Ranked nanobody variants against Group-specific protein

The target is Group-specific protein: MNNGLKFKIFELHCLVQKTYSDIKIACDIAIYQENTSKYLISLGFLNKSYMTYIEAKRFYRENEELVSVEFDNFFDMYDKLENELKQVISTEDKNPSLLHSRLDQFQQKVENINDLIKVLQNAR

The starting nanobody, numbered sequentially along its chain, is: QLQLVESGGGLVQAGGSMRLSCAASGSIIDNYMGWHRQAPGKQRELVAAIVSRFIDEDDSVKGRFTISRDNTKNTVYLQMNSLKVEDTAVYYCARQHIKDADKVYWGQGTQVTVSS

This is the structural model for those sequences.
């Protein structure tokens, strides 16, 4: 794998990790905290995650050699999770069981990317 | 268990071509599949590997060797063109499931000898 492609995969992976970290915090707040201010706080982390997601999506579109099932699944599942979290926040859903399920599904997509990157880094 | 069967090695003149095959037991879709080689007195080195759509190739073989796979046959190929005496080695197939990064399965190897 050439150095240019390695750099691009690393850059996209860093954006994926930051995107995931912020939306996981947003979802955890919405699911587990008990006060009504949680929805506003969750929205703040969602917006932060979304900005990184947009950067990741632009980088992905600009680099066709990165197009793969693993990254496609990440972007597709993010859209589903974001939509569910928006619904939870806007309706102040107190029992967001579908959100928890969507977060688990999204985490699996992120872990698939992490596993792919680890294999690419270790198989030297 | 997980089995890898290499084939296609042998003797070839410099400048010639050869194709190696590695038939795996079970699906290779979620697997890193690679070709490594070991020349006499040297350490085993990566030649080329494929995982997902991504291909990793050693610089010494770029433009000459092509890795490919057939997921319906669970088989990985190494097409070797413009062979050099320096390519003489035992070629090993390696398999690693992406979810089990600590376990690498190796074939028994196939000898490739390039004569001048």
């Amino acid at each position: 794998m050439n150095n240019g492609l390695k750099f691009k995969i690393f850059e996209l992976h860093c954006l994926v990790q930051k995107t995931y970290s912020d939306i996981k915090i947003a979802c955890d707040i919405a699911i587990y905290q008990e006060n009504t201010s949680k929805y506003l706080i969750s929205l703040g982390f969602l917006n932060k995650s979304y900005m990184t997601y947009i950067e990741a999506k632009r980088f992905y579109r600009e680099n066709e050699e990165l197009v793969s099932v693993e990254f496609d699944n990440f972007f597709d599942m993010y859209d589903k999770l974001e939509n569910e979290l928006k619904q939870v926040i806007s309706t102040e859903d107190k029992n967001p069981s579908l959100l928890h399920s969507r977060l688990d599904q999204f985490q699996q997509k992120v872990e698939n990317i992490n596993d792919l990157i680890k294999v690419l880094q270790n198989a030297r | 268990q997980l089995q890898l069967v290499e084939s296609g090695g042998g003797l070839v003149q410099a400048g010639g071509s050869m194709r190696l095959s590695c038939a795996a037991s079970g699906s290779i879709i979620d697997n890193y599949m690679g070709w490594h080689r070991q020349a006499p007195g040297k350490q085993r080195e990566l030649v080329a590997a494929i995982v997902s759509r991504f291909i990793d190739e050693d610089d010494s073989v770029k433009g000459r060797f092509t890795i490919s796979r057939d997921n319906t046959k669970n088989t990985v190929y190494l097409q070797m063109n413009s062979l050099k005496v320096e390519d003489t080695a035992v070629y090993y197939c390696a398999r690693q499931h992406i979810k089990d990064a600590d376990k690498v399965y190796w074939g028994q190897g196939t000898q490739v000898t390039v004569s001048s």

All structures and outcomes here are computed predictions, and none has been checked by experiment.

With D56R and A101N in place, predicted binding is weaker than for the starting design, which remains the current lead. In that lead, D56 of CDR2 forms a salt bridge with target R124 and a hydrogen bond to the backbone of target M1, while A101 of CDR3 rests against target K118. Arginine at 56 may repel R124, but the variant cannot be placed reliably, and either substitution could be responsible.

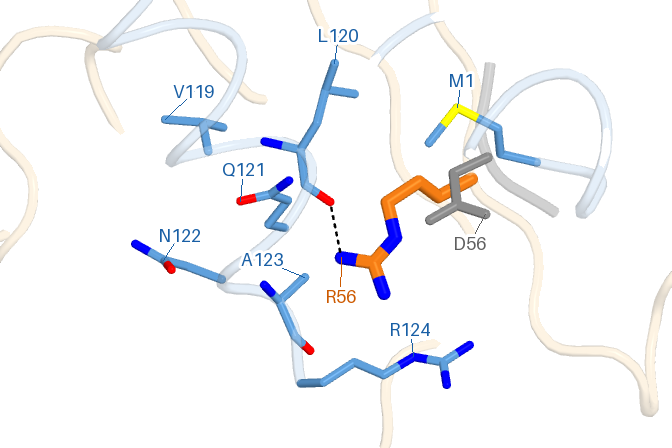
D56R near target M1 and R124, with the old side chain gray, the new one orange and target residues blue. The close-ups each come from a single predicted structure, whose polar contacts are dashed; the text goes by what most predictions agree on, which may be fewer bonds.

Predicted binding strength for the D56N, I98L design is far lower than for the current lead. Asparagine removes the charge that pairs with target R124, and leucine reshapes a CDR3 side chain lying on target V119. No dependable binding mode emerges to show which change matters more.

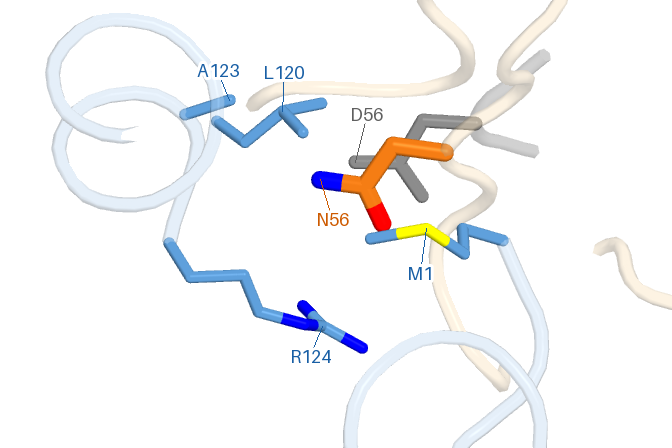
D56N beside target M1, L120, A123 and R124.

Applied together, D56S and I98N are predicted to be strongly detrimental to binding. The modelled complex is uncertain, but serine cannot keep the salt bridge to target R124, and polar asparagine is probably a poor partner for hydrophobic target V119.

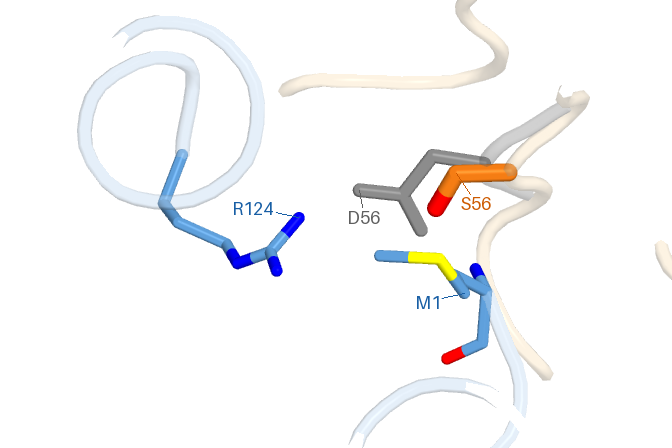
D56S overlaid on the lead's pose, near target M1 and R124.

With Y32F and I98Y in place, modelled binding is much weaker than for the current lead. Y32 of CDR1 lies against target V119 and A123, and binder I98 shares V119. The design removes a hydroxyl at 32 and adds a bulky ring at 98, which might crowd this patch, although no reliable structure supports that reading.

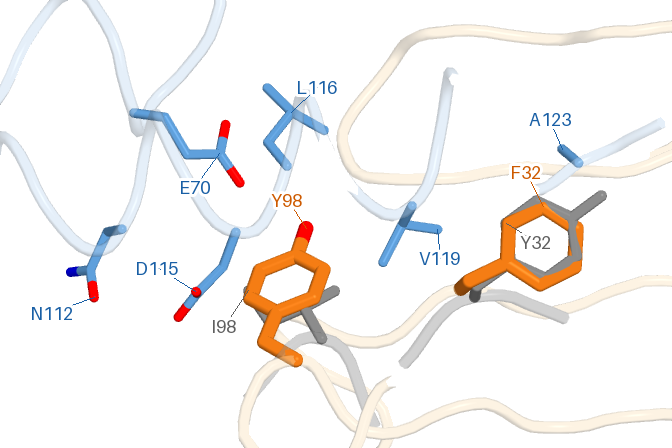
Y32F and I98Y with target E70, D115, V119 and A123.

Computed binding strength for the F54I, Q96I design is far higher than for the current lead, which it replaces. In CDR2, I54 keeps the phenylalanine's contacts with target L66, S68 and L120, and trades I9 and L116 for L5. In CDR3, Q96 only grazes target V119, whereas I96 packs against V119 and A123, plausibly a better match for this nonpolar helix surface. Binder D56 and E57 gain hydrogen bonds to target N2, while binder R53 loses those to the backbone of target E65 and V67. The gain cannot be assigned to either substitution alone.

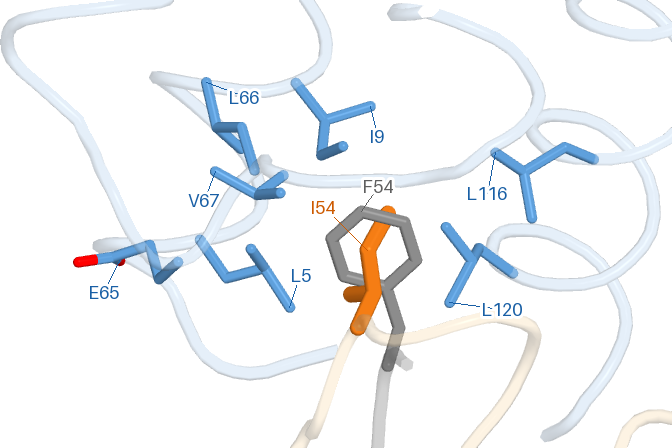
F54I among target L5, I9, L66, L116 and L120.

The pair R53I and D56T is predicted to be highly detrimental to binding. In the current lead, binder R53 rests on target V67, and D56 hydrogen-bonds to target M1 and N2. Neutral, branched threonine may fail to sustain that network, though the variant's placement is unresolved.

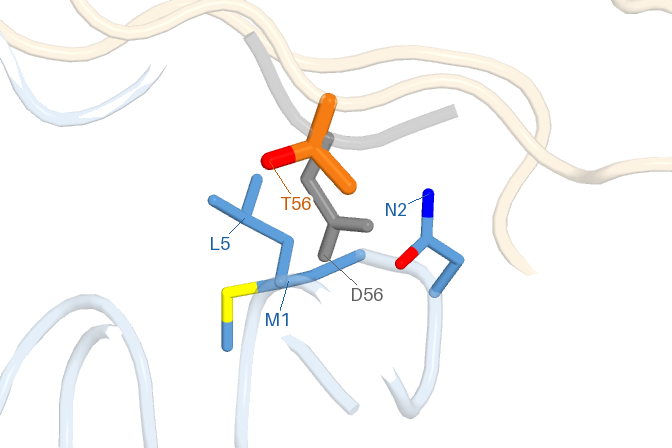
D56T next to target M1, N2 and L5.

With Y32L in place, predicted binding is stronger than for the current lead, and the substitution is carried forward. Leucine retains the contacts with target V119 and A123 and adds L120. Binder framework residue H36 now hydrogen-bonds to the backbone of target A123, and binder I96 and A101 engage target N122. The smaller aliphatic side chain seems to let the helix sit more snugly.

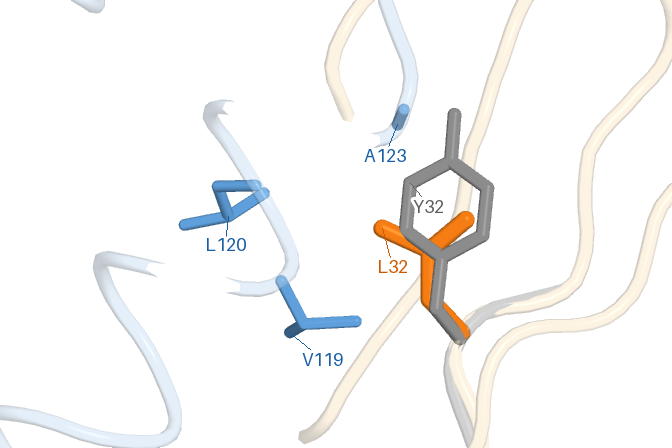
Y32L against target V119, L120 and A123.

Expected binding strength for the S52Y, D102R design is far lower than for the current lead. Binder S52 hydrogen-bonds to target E70, while binder D102 forms a salt bridge with target K118 and a hydrogen bond with N122. Tyrosine may be too large and arginine may repel K118, but no trustworthy pose is available to tell.

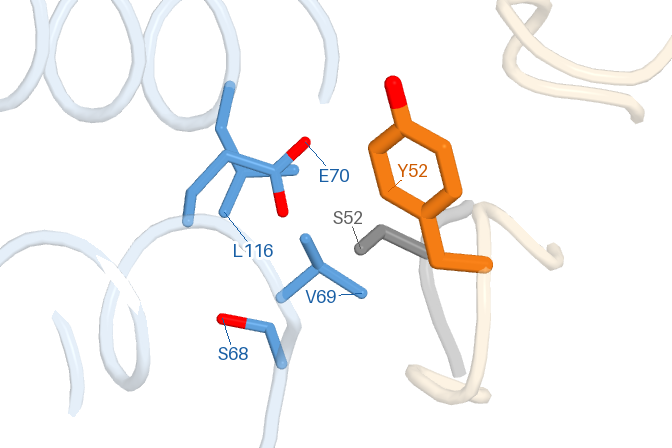
S52Y overlaid on the lead's pose, near target S68, V69, E70 and L116.

Applied alone, D102N is predicted to be strongly detrimental to binding. Asparagine has nearly the shape of aspartate and can still hydrogen-bond, but it has no charge. Although the variant's contacts are uncertain, this points to the salt bridge with target K118 as important.

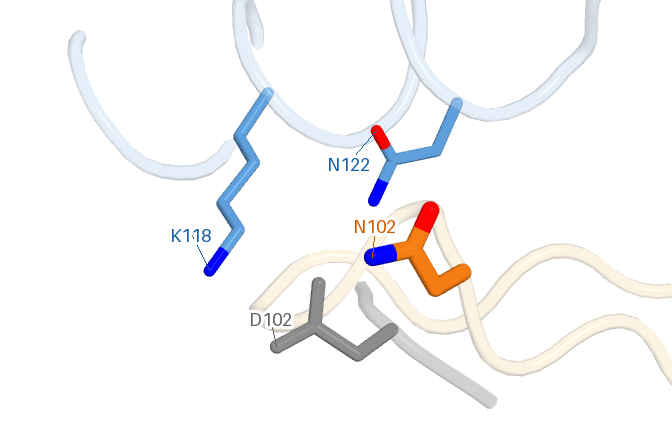
D102N overlaid on the lead's pose, beside target K118 and N122.

With L32E and A101P in place, modelled binding is much weaker than for the current lead. Binder E32 keeps target V119 but loses L120 and A123, suggesting that a charge suits this patch poorly. Proline lacks a backbone amide hydrogen, and P101 gives up the alanine's backbone hydrogen bond to target N122 and its packing on K118 and V119. Binder D102 also loses its hold on target K118 and N122.

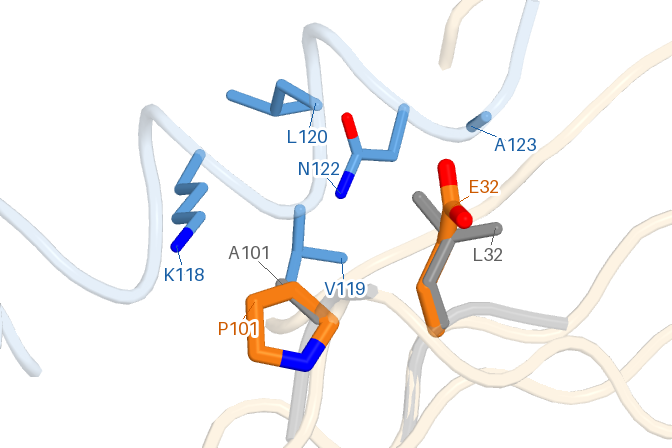
L32E and A101P along target K118, V119, L120, N122 and A123.

Predicted binding strength for the H97K design is about level with the current lead, which is retained. Either side chain only brushes target V119. The hydrogen bond from binder D102 to target N122 disappears at little apparent cost, consistent with charge being the main contribution of D102.

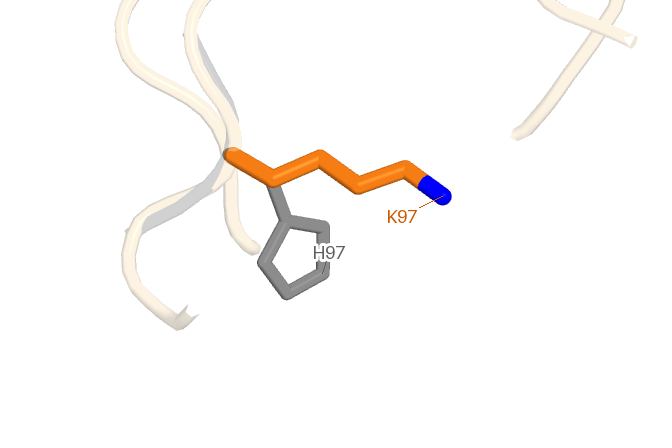
H97K, with no target residue near enough to be drawn.

Together, S52F and A101Q are predicted to be detrimental to binding. Binder F52 exchanges the hydrogen bond to target E70 for packing on S68, V69 and L116, and binder Q101 adds hydrogen bonds to the backbone of target D115 and V119. However, binder I54 loses target S68, and binder I96 loses target N122 and A123. The new contacts apparently do not repay those displaced.

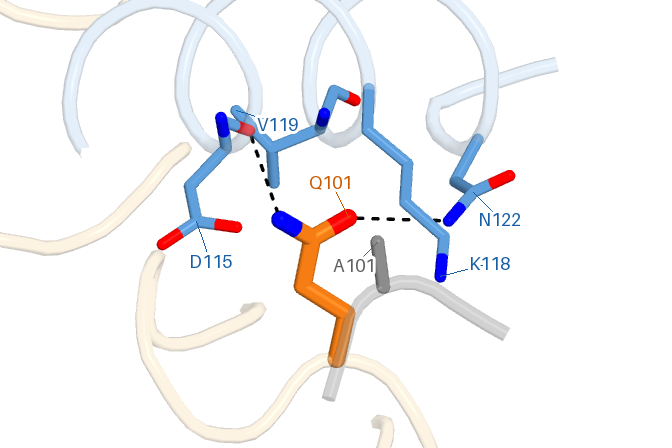
A101Q with target D115, K118, V119 and N122.

With E57Y and I98R in place, computed binding is stronger than for the current lead, and both substitutions are kept. Binder I98 packs against target D115 and V119, whereas R98 forms a salt bridge with target E70. Position 57 holds target N2 through its backbone before and after. The new charge pair is a plausible source of the gain, though it is not tested alone. The gain comes despite lost hydrogen bonds from binder K99 to target N112 and from binder D102 to target N122.

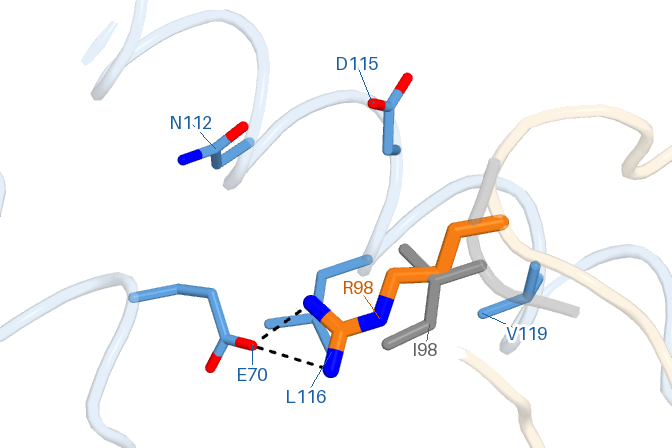
I98R near target E70, D115 and V119.

Modelled binding strength for the V51W, D56M design is far lower than for the current lead. Binder V51 sits against target L116, V119 and L120, where tryptophan may not fit. Methionine cannot reproduce the polar side-chain bonds of D56, which engages target M1, N2 and R124. Both explanations are tentative because the variant has no well-defined pose.

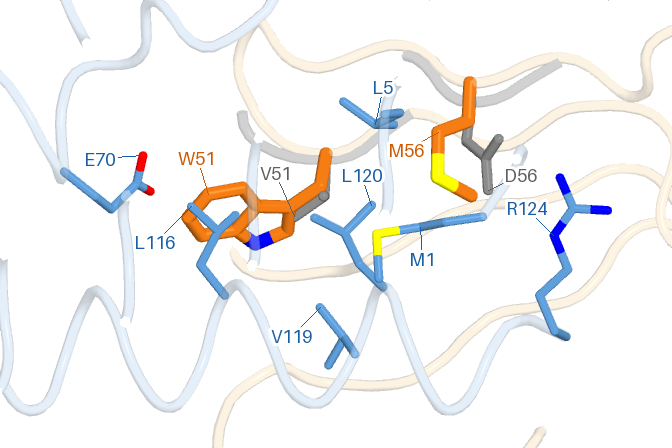
V51W and D56M overlaid on the lead's pose, with target M1, L116, V119, L120 and R124.

Applied to the current lead, H97F and A101Q are predicted to be highly detrimental to binding. Binder H97 scarcely reaches target V119, while A101 lies on target K118 and bonds to N122 through its backbone. Glutamine may be awkward at 101, but the complex is uncertain, and the contacts do not explain so large a loss.

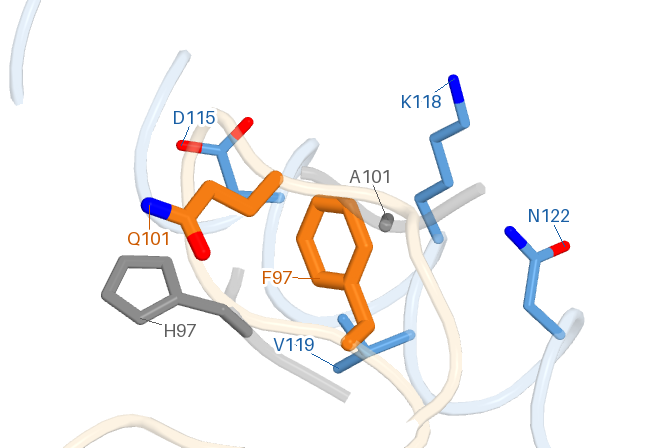
H97F and A101Q overlaid on the lead's pose, near target D115, K118, V119 and N122.

With L32I and I96V in place, expected binding is much weaker than for the current lead. Binder L32 and I96 both cover target V119 and A123. Moving a branch and removing a carbon preserve hydrophobicity, so exact shape seems to matter, although the new packing cannot be modelled with confidence.

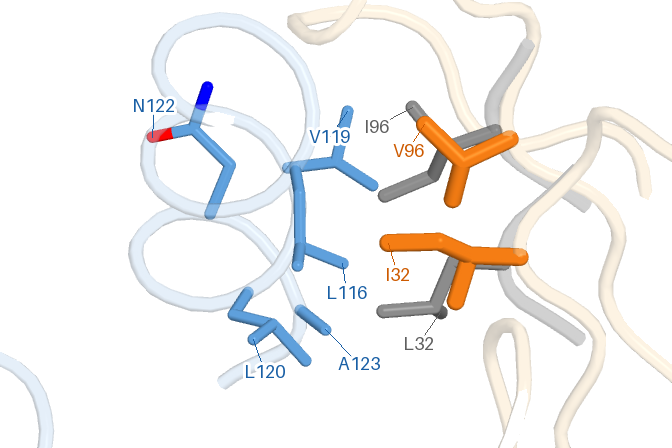
L32I and I96V beside target V119, L120, N122 and A123.

Predicted binding strength for the S52N, D56N design is far lower than for the current lead. The longer side chain at 52 may disturb the hydrogen bond to target E70, and binder N56 cannot form the salt bridge with target R124. No reliable pose separates these effects.

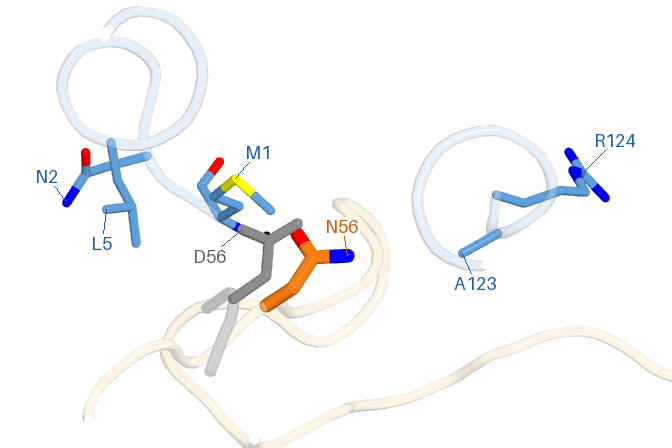
D56N near target M1, N2, L5 and R124.

The best design overall carries Y32L, F54I, E57Y, Q96I and I98R. It has a confidently modelled interface and is predicted to bind far more strongly than the starting nanobody.

Its sequence is: QLQLVESGGGLVQAGGSMRLSCAASGSIIDNLMGWHRQAPGKQRELVAAIVSRIIDYDDSVKGRFTISRDNTKNTVYLQMNSLKVEDTAVYYCARIHRKDADKVYWGQGTQVTVSS

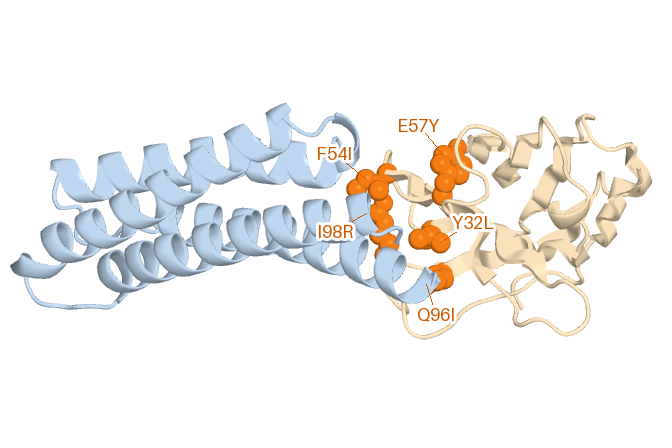
The final complex, with the target pale blue, the binder pale orange and side chains that differ from the start as orange spheres.

The predictions favor a binder that covers the hydrophobic helix face of target L116, V119, L120 and A123 with closely fitting aliphatic side chains, here L32, V51, I54 and I96. Around this core they favor complementary charges: binder D56 and D58 with target R124, binder D102 with target K118, binder R98 with target E70, and binder K99 with target D115. D56 also holds target M1 and N2, while the small binder residues S52 and A101 hydrogen-bond to target E70 and N122, respectively.

The predictions disfavor removing the acid at binder position 102 or 56, enlarging 51, 52 or 101, placing a charge at 32, and shortening 96. Of these cautions, only the one at 102 rests on a single substitution, and the others are inferred from paired changes.